Engineer: The target is a beta/gamma crystallin 'Greek key' domain-containing protein from Streptomyces, possibly just one domain of it: MKNLRKALAVAVAAAALCTTFATPAHAGRGSFAYRVDGWFEVFEIHDPEDGRCYNTLLGEAHGPANHTDRVAVLHRGTDCHDGAIVTFVEPGQWAPDHFGSVRFLVR

The starting nanobody, numbered sequentially, is: QVQLVESGGGLVQAGGSLRLSCAASGIISSIISMAWYRQDPGKQRALVARILDNGNIKYDDSVKGRFTISRDNAKNTVHLQMNSLKPEDTAVYYCNAVDRRDYEEYWGQGTQVTVSS

Analyst: All structures and binding effects here are computed predictions, not laboratory measurements.

Engineer: What does D102->Y/Y103->W do in the binder's CDR3?

Analyst: Predicted affinity increases, making this mutant the current lead. Binder W103 loses tyrosine's hydrogen bond to target H75 but keeps the backbone bond to V106 and the packing on V73, R103 and L105. Its larger ring also covers target H75 and I85, while binder position 102 still only grazes V106. Broader nonpolar contact may explain the gain, though neither edit is isolated.

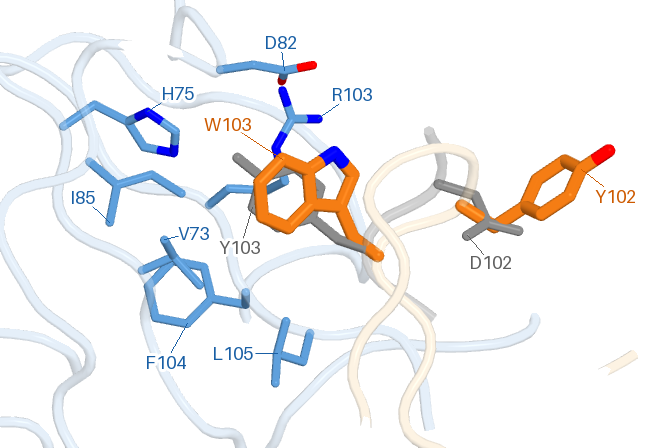
D102->Y/Y103->W near target V73, H75, I85, R103 and L105, with old side chains gray, new ones orange and target residues blue. Dashes in these pictures mark polar contacts in a single prediction; the discussion ignores those that don't recur across predictions.

Engineer: What about V98->I, also in CDR3?

Analyst: It is expected to hurt badly. Binder V98 rests against target L105, and with isoleucine no reliable binding pose emerges. There may be no room for the extra carbon.

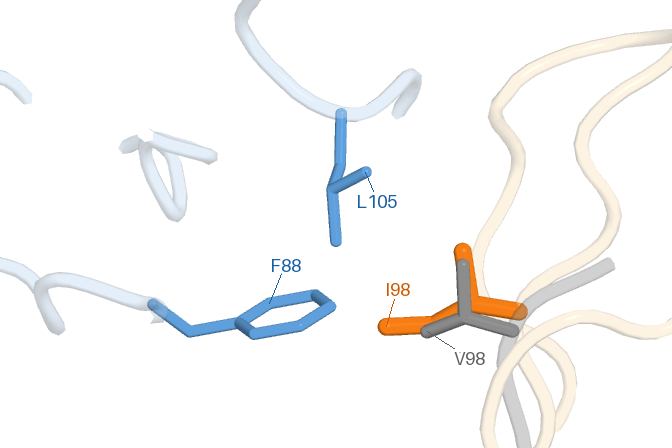
V98->I beside target F88 and L105.

Engineer: And R50->G/K58->Y in CDR2, with E105->G?

Analyst: Predicted affinity decreases sharply, and placement becomes uncertain. In the current lead, binder R50 packs on target F88 and forms a salt bridge with E90, K58 bonds to F88's backbone, and E105 contacts target L105 and V106. Glycine offers neither charge nor side-chain packing, but the blame cannot be divided.

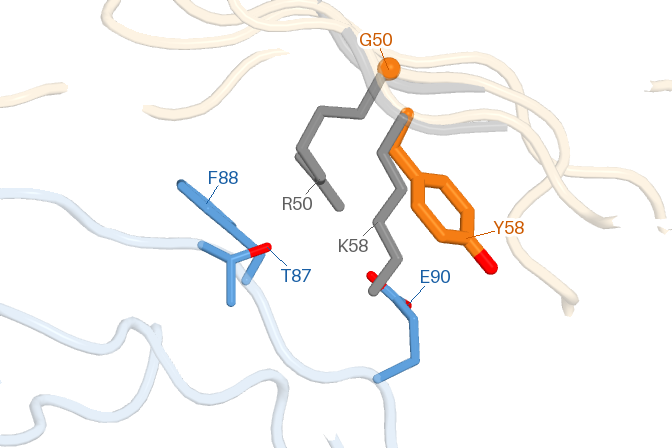
R50->G/K58->Y overlaid on the earlier pose, near target T87, F88 and E90.

Engineer: How does K58->H/E104->W/E105->Y fare?

Analyst: It is expected to hurt greatly, leaving no dependable pose. Besides altering K58, it replaces the binder glutamates lying along target L105 and V106. Bulky rings might disrupt that close backbone pairing.

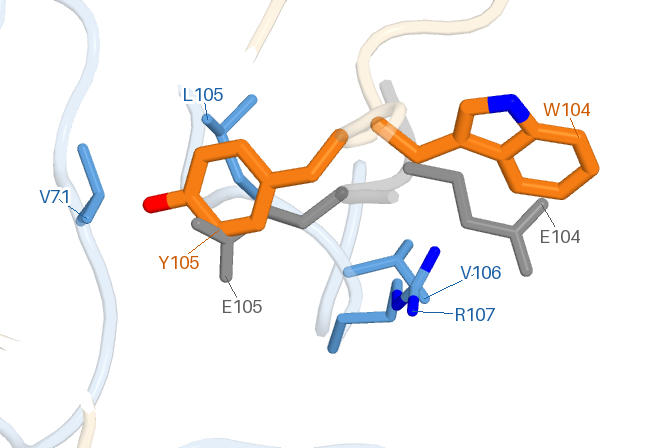
E104->W/E105->Y by target V71, L105, V106 and R107.

Engineer: What happens with R100->S in CDR3?

Analyst: This edit is expected to help and joins the current lead. Arginine lies against target D82, which serine hardly reaches. Meanwhile, binder I32 and V98 gain packing on target F88, and N54 bonds to I85's backbone. Shedding a long side chain may let the loops settle, even at the cost of a positive charge near an acid.

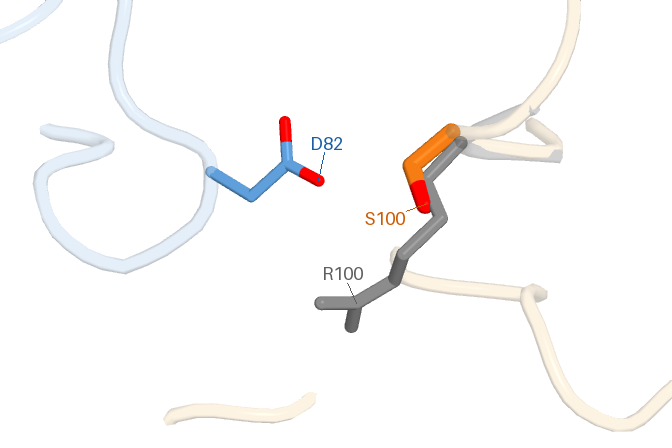
R100->S next to target D82.

Engineer: In CDR1, what about I32->S/S33->A?

Analyst: Predicted affinity decreases steeply, with no convincing pose. Binder I32 covers target I85 and F88, and S33 also meets F88. The mutant gives up a hydrophobic side chain and a hydroxyl, and either could matter.

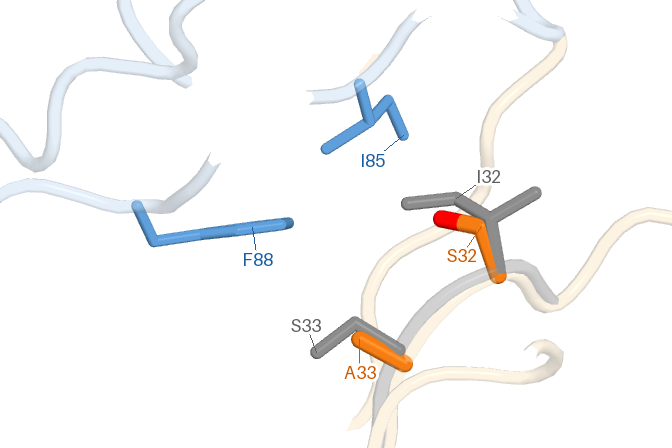
I32->S/S33->A near target I85 and F88.

Engineer: And S29->D/N56->R?

Analyst: Predicted affinity is essentially unchanged, so the current lead stays. Binder position 29 makes no stable contact either way. In CDR2, N56 only brushes target V86, whereas arginine bonds to its backbone, packs on T87 and forms a salt bridge with D97. The added contacts bring no evident net gain.

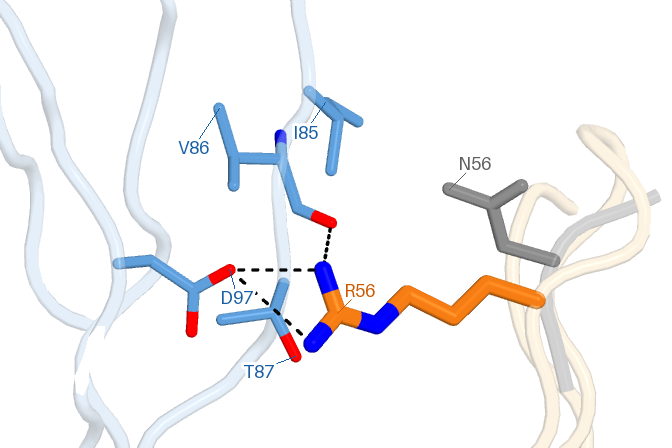
N56->R with target I85, V86, T87 and D97.

Engineer: What comes of R50->K/L52->F/E105->Y?

Analyst: It is expected to hurt severely, and no trustworthy pose remains. Binder R50 and L52 both lean on target F88, and E105 on L105. Lysine preserves the charge but not arginine's flat end, while the new rings add bulk. Any of these could spoil the fit.

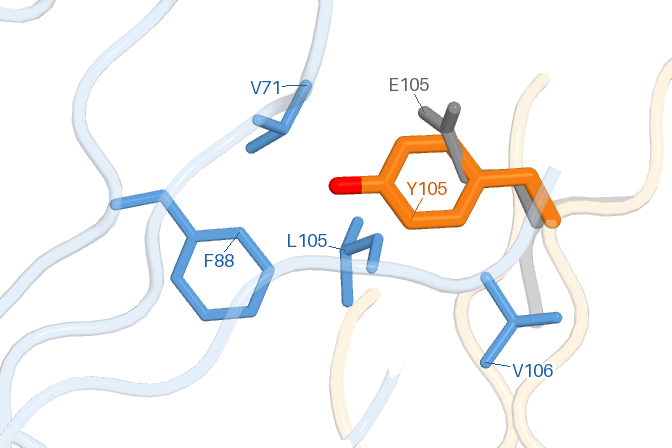
E105->Y overlaid on the earlier pose, near target V71, F88, L105 and V106.

Engineer: How about R50->L/K58->S/Y102->M?

Analyst: Predicted affinity decreases greatly, with no settled pose. Binder K58 and Y102 touch the target only lightly in the current lead, so suspicion falls on leucine's inability to pair with target E90.

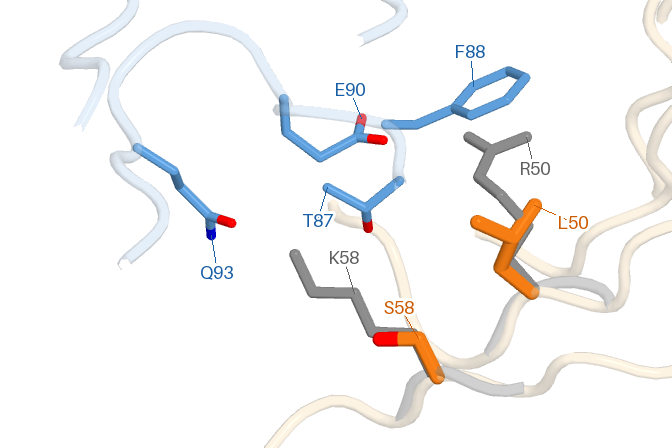
R50->L/K58->S overlaid on the earlier pose, by target T87, F88, E90 and Q93.

Engineer: And R50->F/K58->T/Y102->I at the same positions?

Analyst: This is expected to hurt a great deal, again without a reliable pose. Phenylalanine could in principle stack on target F88, but cannot form the salt bridge to E90. The accompanying edits may also contribute.

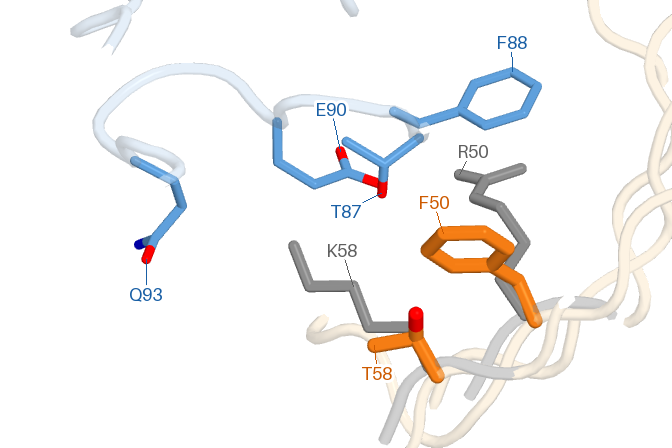
R50->F/K58->T by target T87, F88, E90 and Q93.

Engineer: What does I31->L/N54->D/N56->R do?

Analyst: Predicted affinity increases, and all three edits enter the current lead. Binder position 54 loses its bond to target I85's backbone, but R56 now bonds to the backbones of both I85 and V86, as suits a long hydrogen-bond donor. Binder position 31 has no steady contact before or after. Binder E105 regains its backbone bond to target V106, while I32 and V98 leave F88. N56->R brought no gain alongside S29->D, so the credit stays with the combination.

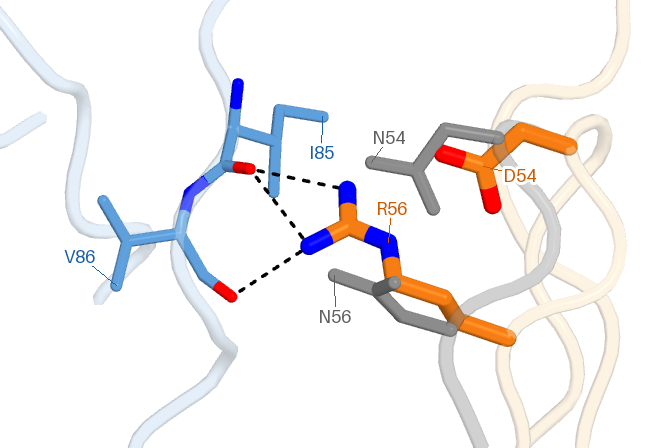
N54->D/N56->R beside target I85 and V86.

Engineer: What about I32->L alone?

Analyst: It is expected to hurt considerably. Leucine keeps the packing on target I85 and adds F88, so the contacts don't explain the loss. Isoleucine's branching may matter for the shape of CDR1.

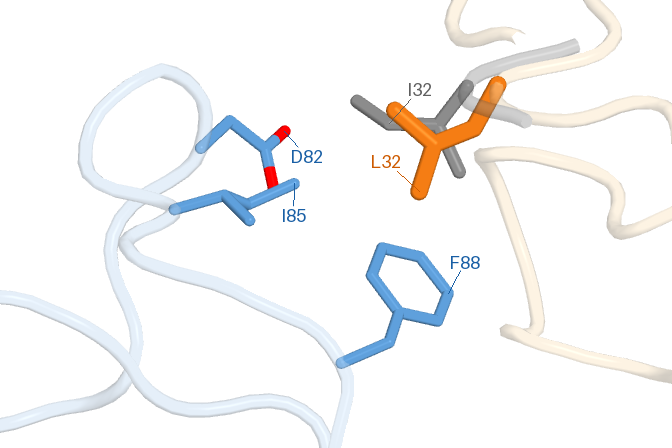
I32->L among target D82, I85 and F88.

Engineer: And E104->D?

Analyst: Predicted affinity decreases markedly. Binder E104 packs against target V106, which the shorter aspartate only skims. Since the charge is the same, reach probably matters.

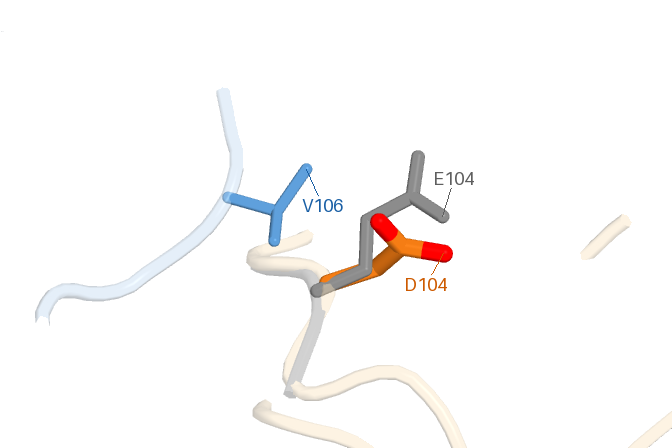
E104->D next to target V106.

Engineer: How does S33->M/V98->I turn out?

Analyst: It is expected to hurt heavily, and the pose becomes unreliable. Both edits enlarge binder side chains, facing target F88 and L105 respectively. V98->I does similar damage alone, so this says little about methionine.

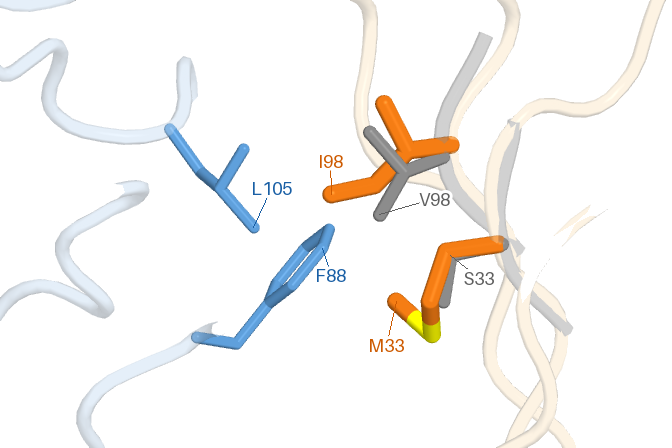
S33->M/V98->I overlaid on the earlier pose, near target F88 and L105.

Engineer: What about Y102->P?

Analyst: Predicted affinity decreases substantially. Both residues merely graze target V106, though binder I32 loses its packing on I85. Proline restricts the backbone and may distort CDR3 right beside W103.

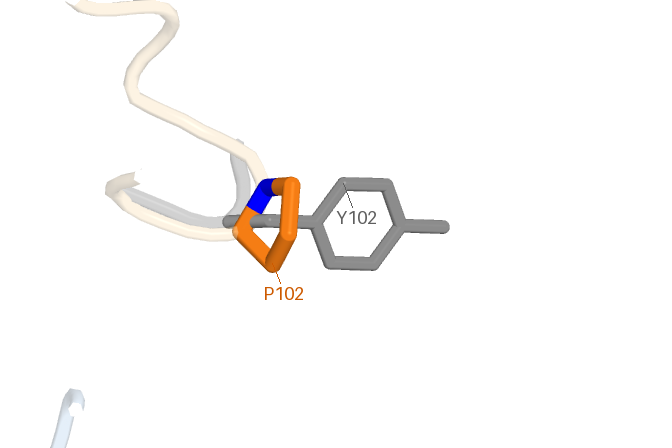
Y102->P, with no target residue close enough to be drawn.

Engineer: And E105->S?

Analyst: This edit is expected to hurt badly. Serine loses glutamate's packing on target L105 and its backbone bond to V106. Binder W103 and E104 also lose their hold on V106, although W103 gains a hydrogen bond to target D82. The glutamate seems to keep this whole stretch aligned.

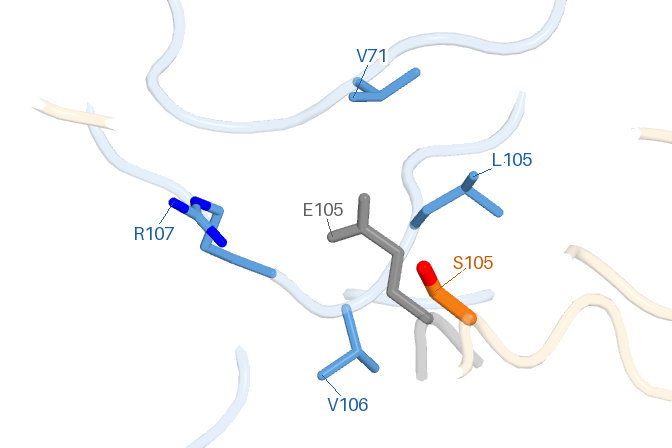
E105->S near target V71, L105, V106 and R107.

Engineer: What does R50->I/K58->I/V98->S do?

Analyst: Predicted affinity decreases sharply, with no credible pose. The mutant removes the charge facing target E90, alters a slight contact with F88, and puts a small polar group against L105. Their separate effects are unknown.

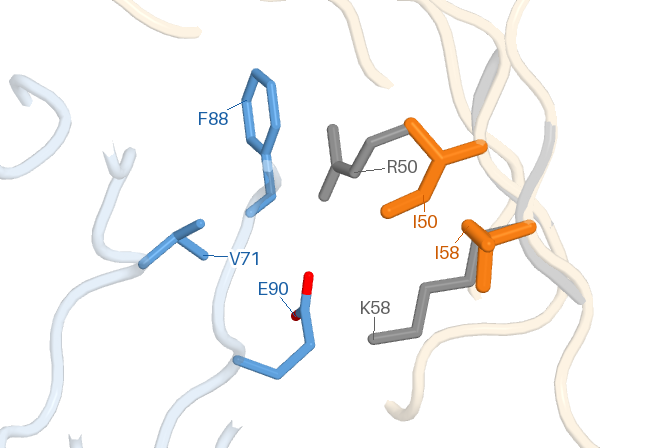
R50->I/K58->I overlaid on the earlier pose, near target V71, F88 and E90.

Engineer: Which design is best overall?

Analyst: The one carrying I31->L/N54->D/N56->R/R100->S/D102->Y/Y103->W. Its predicted affinity is far above the starting design's, and its interface is modelled with confidence.

Its sequence is: QVQLVESGGGLVQAGGSLRLSCAASGIISSLISMAWYRQDPGKQRALVARILDDGRIKYDDSVKGRFTISRDNAKNTVHLQMNSLKPEDTAVYYCNAVDSRYWEEYWGQGTQVTVSS

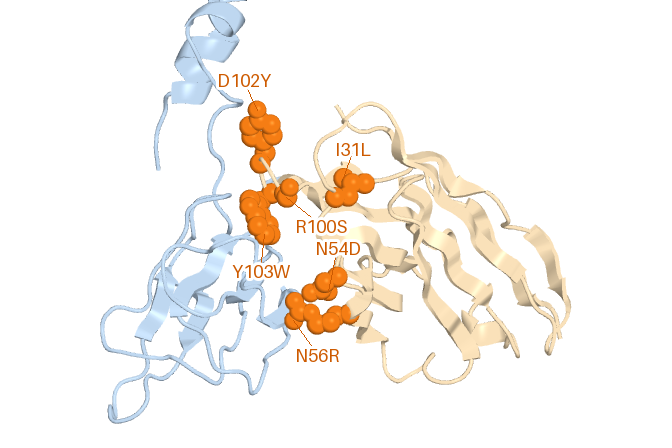
The final complex, with target pale blue, binder pale orange and side chains that differ from the start as orange spheres.

Engineer: So what does this target want from a binder?

Analyst: The predictions favor a large aromatic at binder position 103, covering target V73, H75, I85, R103 and L105. Beside it, binder E104 and E105 supply side-chain packing, while the backbones of W103 and E105 bond to target V106. Valine at binder position 98 suits target L105, and isoleucine at 32 suits I85.

Binder S33, R50 and L52 surround target F88, while R50 and the framework's Y37 and L47 meet E90. Every mutant replacing R50 fares far worse, though each carries other edits too. Serine is favored over arginine at binder position 100, and R56, in combination with L31 and D54, suits the backbone of target I85 and V86.

The predictions argue against shortening either glutamate, placing proline at binder position 102, and even the conservative swaps V98->I and I32->L. Extra contacts alone do not guarantee higher predicted affinity.